Q: The target is a bacterial MaoC/PaaZ C-terminal domain-containing protein.

Target sequence: MAELTVGPISRETLQEFASASGDPNPIHVDPAAARAAGMDDVIVHGMFSMAQLGRLLTKSFSQEAIRSFRVSFVAPVPVGAALTCRGRVVDDTKVVLTAALPDGTTVARGEALIDTQEGTRRNRVREG

Starting minibinder sequence: MLSIFAEVFKKFPSKNPSDIKEVEVTVSNDGKDVLIRFKDNKGGESEFIAEPAYFLLFLIEQLQ

Computed backbone of the complex, before any changes:
């Protein structure tokens, strides 16, 4: 599968995503709140990372073929970071996804289930 | 951009979206419903059923 590179993720992007998502947690937009929570600075929303992995999926699969999409958030993404999103098909119907920082630290892991019958339905209809 | 995360987060038990550890979106067998499940970092889980448009929004760019 192709890669998707995102960022560097700006404070303005975090403010826009906070408004759009309705996430009330100030650790994403207020440096003082992030530091009070034990971080060096504001961090990127986990759901932002999930959205980027979703974009990677739709580069290779139709939306109708994607039957499930699951993401676990495993490390914080600092403001100003870039993300590299990668995917690999492992069992004909399963895609494994990762988002990582430039130093190789994985920040999110995902899985998607692809309905090969839906993704190849046009070919199957032509049997005969 | 629609604020679909605001609707999703209203169903979340902790009401703090940043506590979310895992999100799973699954299309029903007939394609007419989407099950959205959340797990937080405190062992809490929540789920709700939504229209398929919510799944499409998870698969397309959330910031445009």
């Amino acid at each position: 599968m192709a890669e998707l590179t995102v960022g560097p993720i700006s404070r303005e992007t975090l403010q826009e995503f906070a408004s759009a998502s309705g996430d009330p947690n100030p650790i994403h937009v207020d440096p003082a709140a992030a530091r009070a929570a034990g971080m060096d600075d504001v961090i990127v929303h986990g759901m932002f990372s999930m959205a980027q992995l979703g974009r990677l999926l739709t580069k290779s699969f139709s939306q109708e073929a994607i039957r499930s999409f699951r993401v676990s958030f495993v490390a914080p993404v600092p403001v100003g970071a870039a993300l590299t999103c990668r995917g690999r098909v492992v069992d004909d119907t399963k895609v494994v996804l990762t988002a990582a920082l430039p130093d190789g630290t994985t920040v999110a892991r995902g899985e998607a289930l692809i309905d090969t019958q839906e993704g190849t339905r046009r070919n199957r209809v032509r049997e005969g | 951009m629609l604020s679909i995360f605001a609707e999703v987060f209203k169903k979340f038990p902790s009401k703090n979206p940043s506590d979310i550890k895992e999100v799973e979106v699954t299309v029903s067998n007939d394609g007419k419903d989407v099950l959205i499940r959340f797990k937080d970092n405190k062992g809490g889980e929540s789920e709700f059923i939504a229209e398929p448009a919510y799944f499409l929004l998870f698969l397309i760019e959330q910031l445009q």

A: The structures and binding effects described here, however plausible, are computed rather than measured.

Q: With the starting design as parent, should the mutant carrying L2F, K21E, L56I and F58L bind worse?

A: No, it is predicted to bind about equally, so the parent stays. In binder helix 2, I56 still meets target Q63, while the smaller L58 only grazes target M47 and M50. Binder E21 keeps its hydrogen bond to target F73, which joins backbones and needs no particular side chain. Binder F2 finds no lasting contact.

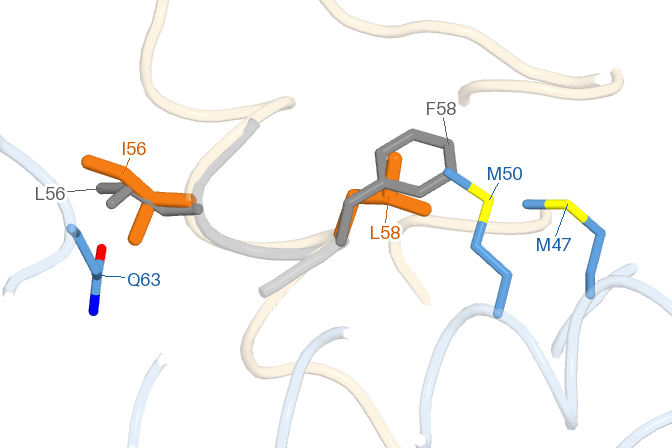
Binder F58L and L56I beside target M47, M50 and Q63, with old side chains gray, new ones orange and target residues blue. Each close-up shows one of several predicted models, with close polar atoms joined by dashes; some don't hold up in repeat predictions, and the text doesn't count them.

Q: Could I20L and L63G cost the binder some of its grip?

A: No, the predicted grip stays as before, and the parent is kept. In a binder loop, L20 settles against target M47 and F73, where isoleucine only brushed F73. In helix 2, G63 gives up the packing against target F17. The gain and loss may cancel.

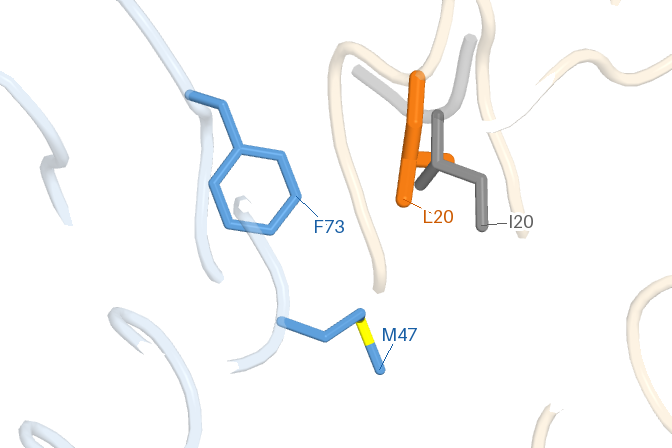
Binder I20L beside target M47 and F73.

Q: Would N29K, V34A, I60E and Q62I make binding weaker or stronger?

A: Far stronger, by prediction, and this mutant becomes the parent. Binder Q62 hardly reached target A51, whereas I62 rests against target F17, A20 and S21, a largely nonpolar patch suited to isoleucine. The binder shifts, bringing its F55 onto target M50 and its L59 and L63 onto target A51, though some other contacts lapse. The other mutated residues have no stable target contact. Better seating of helix 2 is a plausible cause, but no mutation is tested alone.

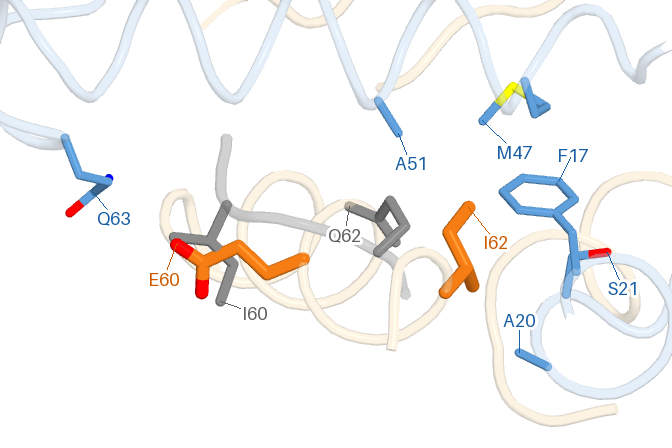
Binder Q62I and I60E with target F17, A20, S21, M47, A51 and Q63.

Q: Should the P13L, D19L and P52R mutant bind worse than this new parent?

A: Yes, it is predicted to bind worse and is dropped. Each mutation adds contacts: binder L13 with target D23 and P24, binder L19 with target I27, and binder R52 with target E64 and the Q63 backbone. However, the binder moves, its F5 leaving target S21 and its P17 leaving target D23 and P24. Replacing two rigid prolines may alter its shape.

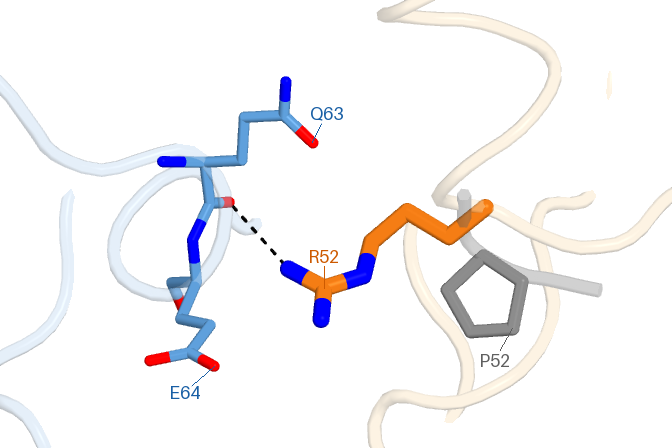
Binder P52R beside target Q63 and E64.

Q: Could S18G and T26I loosen the grip?

A: Yes, the modelled grip loosens, so the parent stays. Glycine removes the hydrogen bond from binder loop residue S18 to target N25. On strand 1, I26 only skims target R67 and S68, as threonine did. Binder E22 also loses its salt bridge to target R70. These losses may matter in this combination, but neither mutation can be singled out.

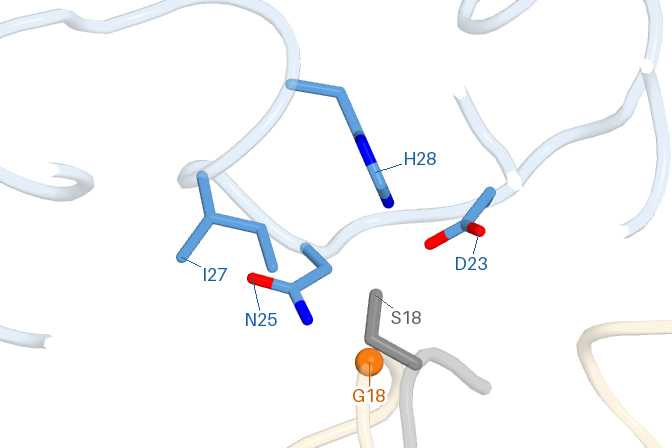
Binder S18G with target D23, N25, I27 and H28.

Q: Would the M1T, I20L and I62Y mutant bind more weakly or more strongly?

A: More weakly, the predictions suggest, and it is set aside. Binder Y62 hydrogen-bonds to the backbone of target E16 and F17 but no longer covers target S21. Binder L20 again meets target M47 and F73, and binder T1 stays off the interface. Since I20L appeared in a neutral mutant, suspicion falls on tyrosine, which may be too bulky for isoleucine's place.

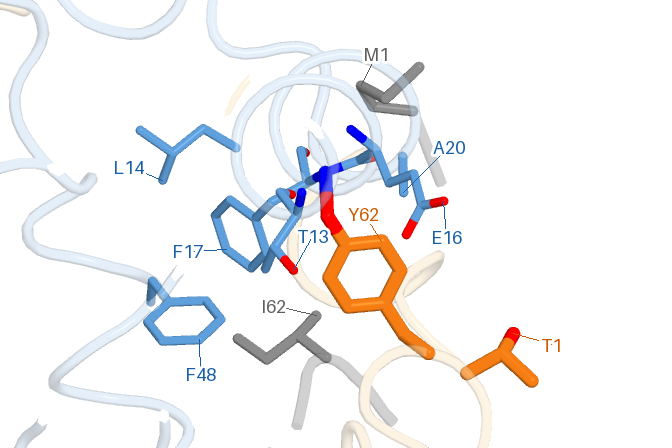
Binder I62Y and M1T with target E16, F17 and A20, the old binder overlaid on the new pose.

Q: Should K10S, S18G and L56F leave the binder worse off?

A: No, it is expected to bind better and becomes the parent. In helix 2, F56 keeps leucine's contacts with target Q63 and F69 and adds target I66, so the larger ring may cover this hydrophobic surface more fully. Binder S10 makes no lasting contact, and G18 again forfeits the bond to target N25. That bond thus looks dispensable, although the gain belongs to the three mutations together.

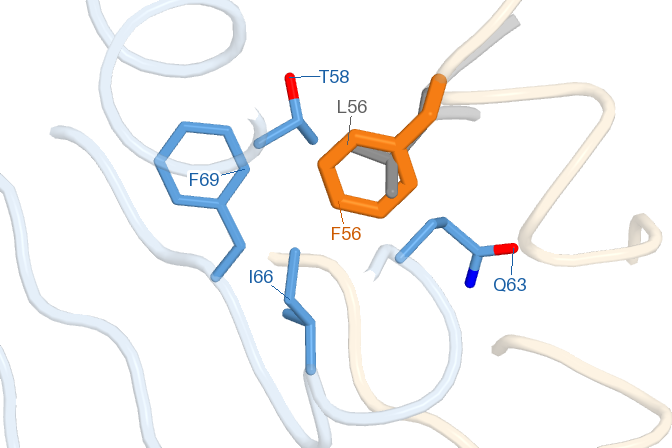
Binder L56F among target T58, Q63, I66 and F69.

Q: Could T26I and F58W weaken the binder's hold?

A: No, the predicted hold tightens, and both are carried forward. Binder W58 lies against target S21 and M47, which phenylalanine scarcely reached. Binder I26 remains at the fringe of target R67 and S68. The broader ring is the likelier explanation, though it is not tested separately.

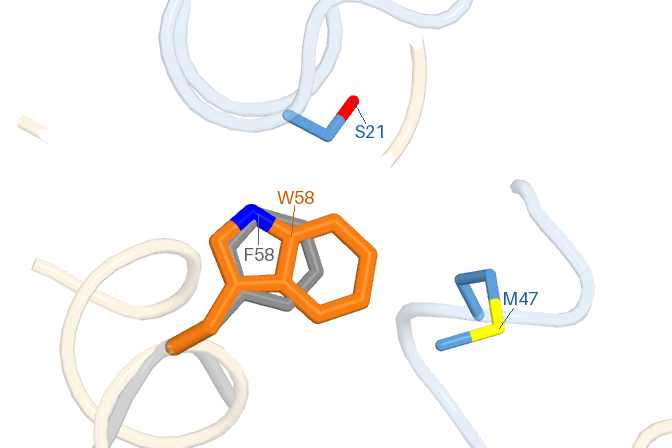
Binder F58W beside target S21 and M47.

Q: Would binding be weaker or stronger with S28T, P52F and E60S?

A: Weaker, as modelled, so the parent stands. Binder T28 loses the backbone hydrogen bond to target R67, and binder S60 stays peripheral. Binder F52 gains target Q63 and I66, but farther along helix 2, F55 leaves target M50 and I62 leaves target A51. The new ring may gain its contacts at the expense of the rest of the helix.

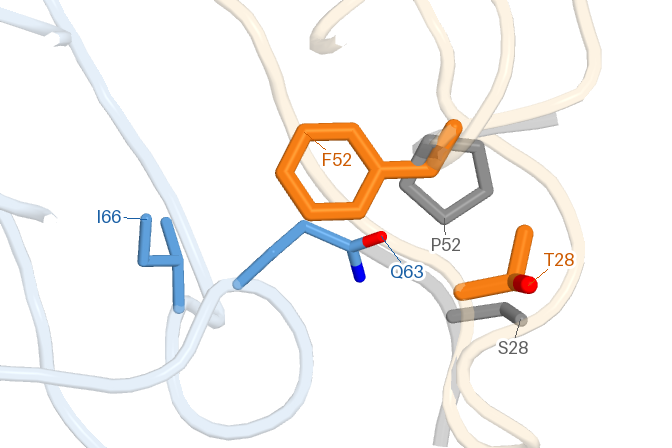
Binder P52F and S28T with target Q63 and I66.

Q: Should the F9Y, P13L and S14K mutant bind worse than the parent?

A: No, it is predicted to bind better and takes over as parent. All three sit in binder helix 1. L13 now covers target D23 and P24, and binder K14 also leans on P24, where neither old residue had a stable contact. The binder's ring at position 9 moves from target P24 to M47, and its S10 hydrogen-bonds to the target G22 backbone. Leucine and lysine's hydrocarbon stem suit a proline ring, so the helix probably fits this target loop more closely.

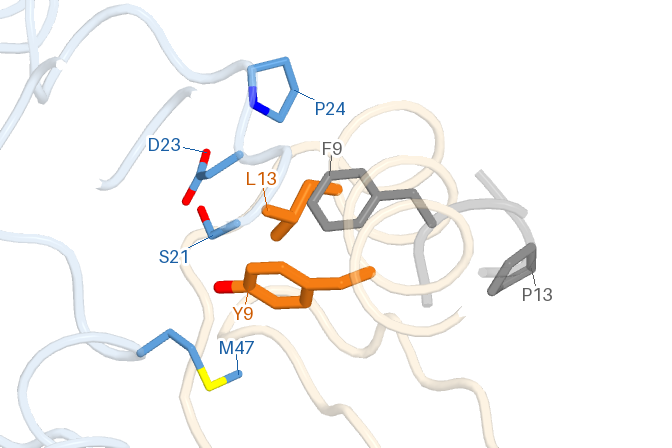
Binder F9Y and P13L with target S21, D23, P24 and M47, the old binder overlaid on the new pose.

Q: Could L13Y, I20V and I62L cost some grip?

A: Yes, the computed grip loosens, and none is kept. Binder Y13 trades target D23 for a hydrogen bond to N25, while binder K14 slips off target P24. Binder V20 still meets target F73. Binder L62 retains target F17, A20 and S21 but misses A51. Side-chain shape at 13 or 62 may be responsible.

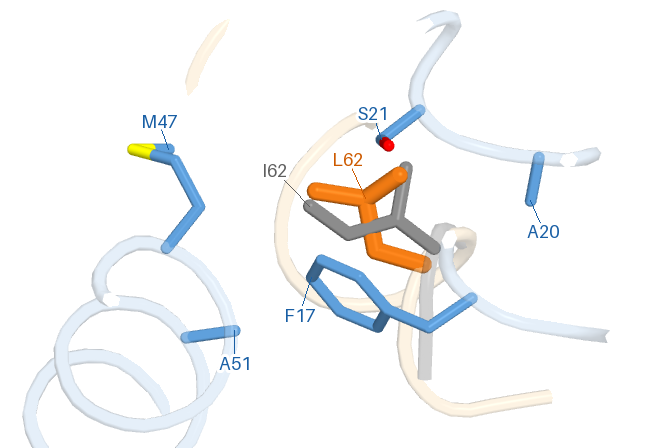
Binder I62L with target F17, A20, S21, M47 and A51.

Q: Would K21R, E22D and S28K weaken binding or strengthen it?

A: Probably neither; the predictions are roughly equal, and the parent stays. Binder R21 preserves the backbone pairing with target F73. The shorter binder D22 still bonds to target S72 but no longer lies along R70. Binder K28 loses the backbone bond to target R67, so that bond seems not to be essential.

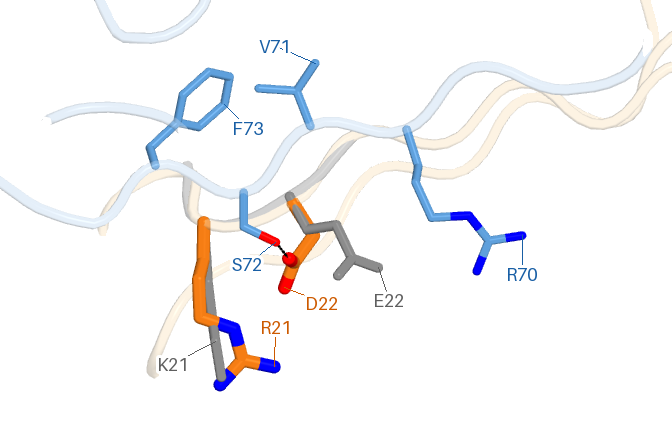
Binder E22D and K21R alongside target R70, V71, S72 and F73.

Q: Should we expect worse binding from L2F, F55Y and I62V?

A: Yes, far worse in the predictions, so the mutant is dropped. Binder V62, a carbon smaller than isoleucine, falls short of target A51, and binder K29 loses its backbone bond to target R67. Binder Y55 still meets target M50 but brings a polar hydroxyl, while binder F2 has no stable contact. Poorer packing of helix 2 is plausible, though these small changes hardly explain so large a drop.

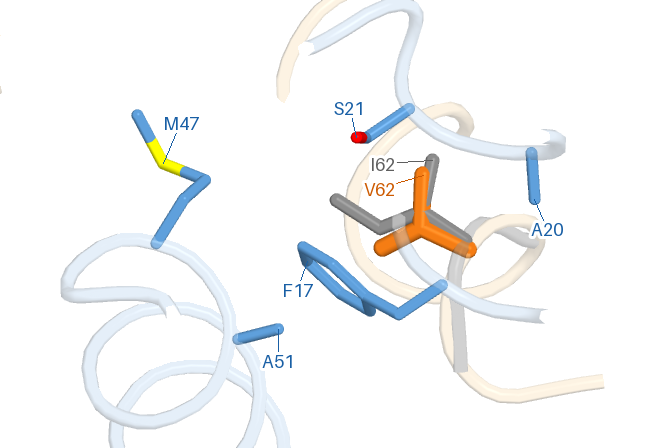
Binder I62V with target F17, A20, S21, M47 and A51.

Q: Could K21F, V23D and S28W loosen the binder's hold?

A: Yes, the predicted hold loosens greatly, and the parent remains. Binder V23 nestled against target M47, M50 and F73 and paired with the V71 backbone; aspartate keeps only the F73 contact. Binder F21 and W28 lose their backbone bonds to target F73 and R67, respectively. Burying a charge among hydrophobic residues is costly, so V23D may be disrupting the pairing between binder and target strands.

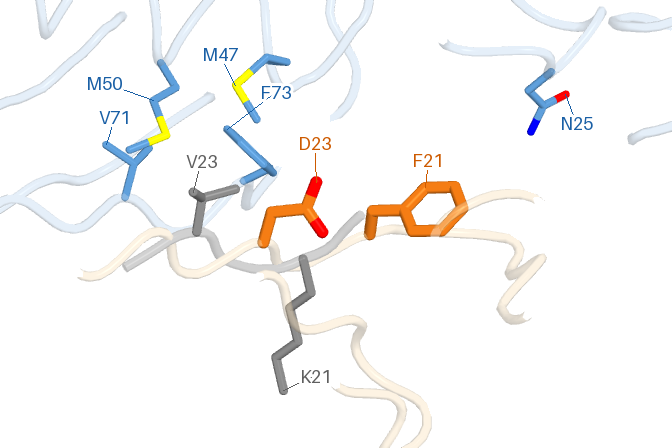
Binder V23D and K21F with target M47, M50, V71 and F73.

Q: Would the L13T and I26L mutant be a weaker or stronger binder?

A: Much weaker, by prediction, so it is discarded. Binder T13 keeps target D23 but loses P24, while binder L26 remains marginal to target R67 and S68. Threonine is less hydrophobic and less suited to helices than leucine, and leucine favors strands less than isolecine does. Either could contribute, as the contacts alone do not account for the size of the loss.

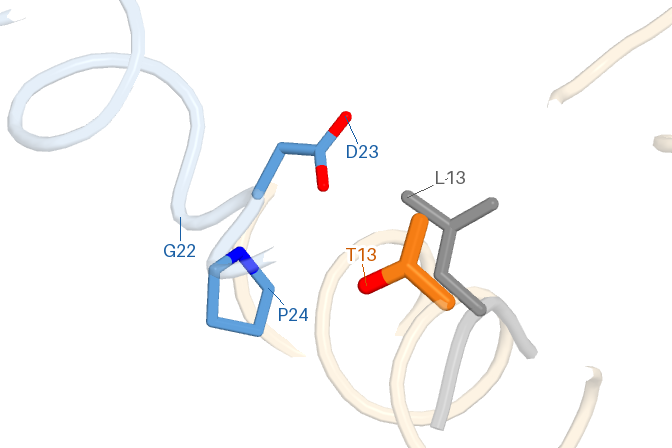
Binder L13T beside target G22, D23 and P24.

Q: Should the A6R, S10N and L63G mutant bind worse?

A: No, its computed binding is about the same, and the parent is retained. Binder R6 adds a hydrogen bond to the target S19 backbone, and binder N10 keeps serine's bond to target G22. Binder G63 surrenders packing with target F17, F48, A51 and Q52, but its backbone bonds to target Q52 and R55, which may compensate. Binder I62 also loses target A51, so that contact alone is unlikely to explain the earlier losses.

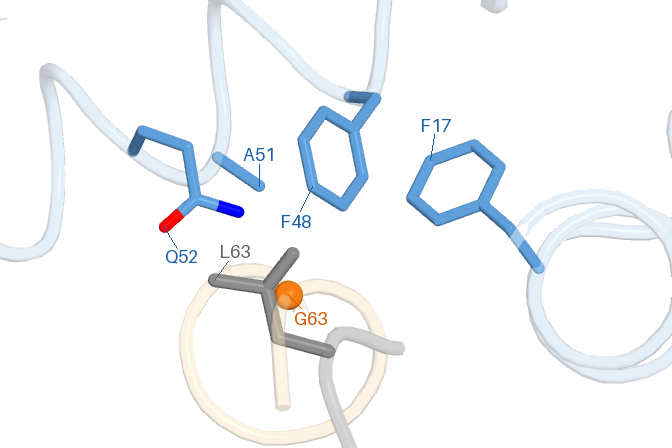
Binder L63G with target F17, F48, A51 and Q52.

Q: Could K21L, E22D and P52R reduce the grip?

A: Yes, the modelled grip loosens sharply, so the parent stays. The contacts do not show why. Binder L21 still pairs with target F73, binder D22 trades its bond to target S72 for a salt bridge with R70, and binder R52 engages target Q63 and E64. Every mutant replacing binder P52 has fared worse, hinting that proline helps set up helix 2.

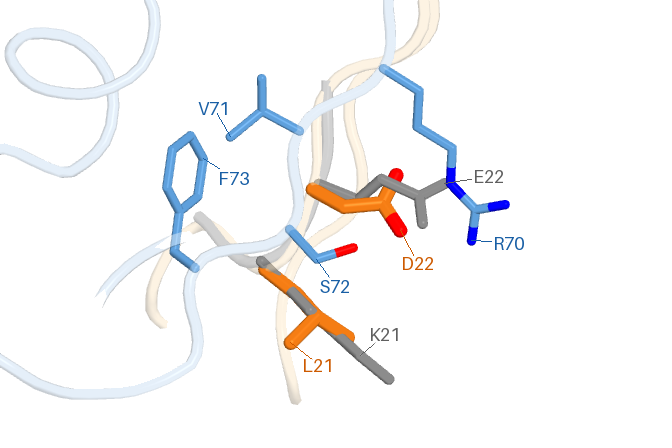
Binder E22D and K21L alongside target R70, V71, S72 and F73.

Q: Would L2H, K21Y and E22Q give weaker or stronger binding?

A: Probably neither; predicted binding is similar, and the parent is unchanged. Binder Y21 keeps the backbone pairing with target F73, and binder H2 has no lasting partner. Binder Q22, like glutamate, lies along target R70 and bonds to S72, suggesting that this position needs no negative charge.

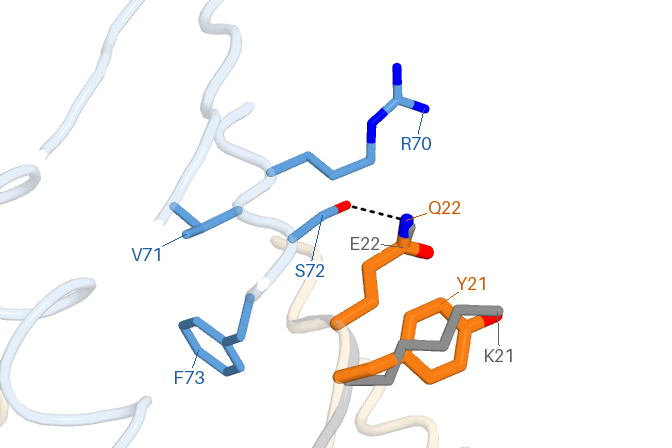
Binder E22Q and K21Y alongside target R70, V71, S72 and F73.

Q: Should A6R, E24R, V27I and L63Y make binding worse?

A: Yes, it is predicted to be far worse, and the mutant is rejected. On strand 1, R24 puts a positive charge beside target R70, where glutamate was complementary. Binder Y63 exchanges target F17 for R55, binder I27 keeps its pairing with target R67, and binder R6 again bonds to target S19. Charge repulsion is a likely contributor, though it is not isolated.

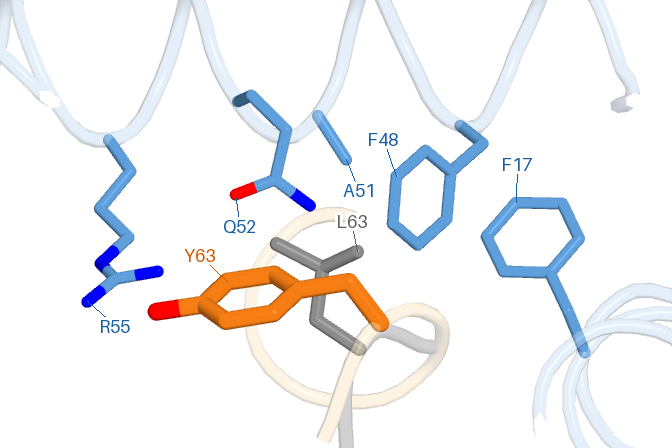
Binder L63Y with target F17, F48, A51, Q52 and R55.

Q: Which design comes out best overall?

A: The parent established by F9Y, P13L and S14K, which also carries K10S, S18G, T26I, N29K, V34A, L56F, F58W, I60E and Q62I. It is predicted to bind far better than the start, with a confidently modelled interface.

Its sequence: MLSIFAEVYSKFLKKNPGDIKEVEVIVSKDGKDALIRFKDNKGGESEFIAEPAYFFLWLEEILQ

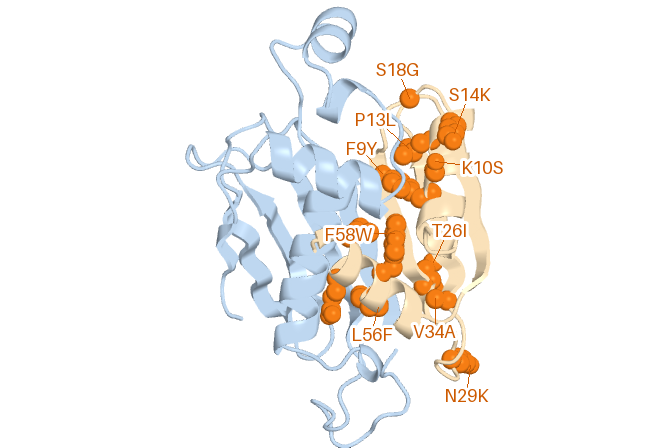
The final complex, with the target pale blue, the binder pale orange and side chains that differ from the start as orange spheres.

Q: What does this target want from a binder?

A: The predictions favor a paired strand supported by two helices. Binder positions 21, 23, 25 and 27 make backbone bonds to target F73, V71, F69 and R67. Binder positions 21 and 22 tolerate some variety, while 23 appears to need a hydrophobic side chain such as valine.

In helix 2, they favor nonpolar residues: binder F55 against target M50, binder F56 against target I66 and F69, and binder L59, I62 and L63 over the patch around target F17 and A51. Binder W58 arrives with a gain, although its contacts do not persist. In helix 1, they favor Y9 against target M47, with L13 and K14 covering target P24.

Because the mutations come in groups, the warnings are inferences. The predictions argue against a charge at binder position 23, a positive residue at 24, replacing P52, and exchanging L13 or I62 for side chains of another size or shape.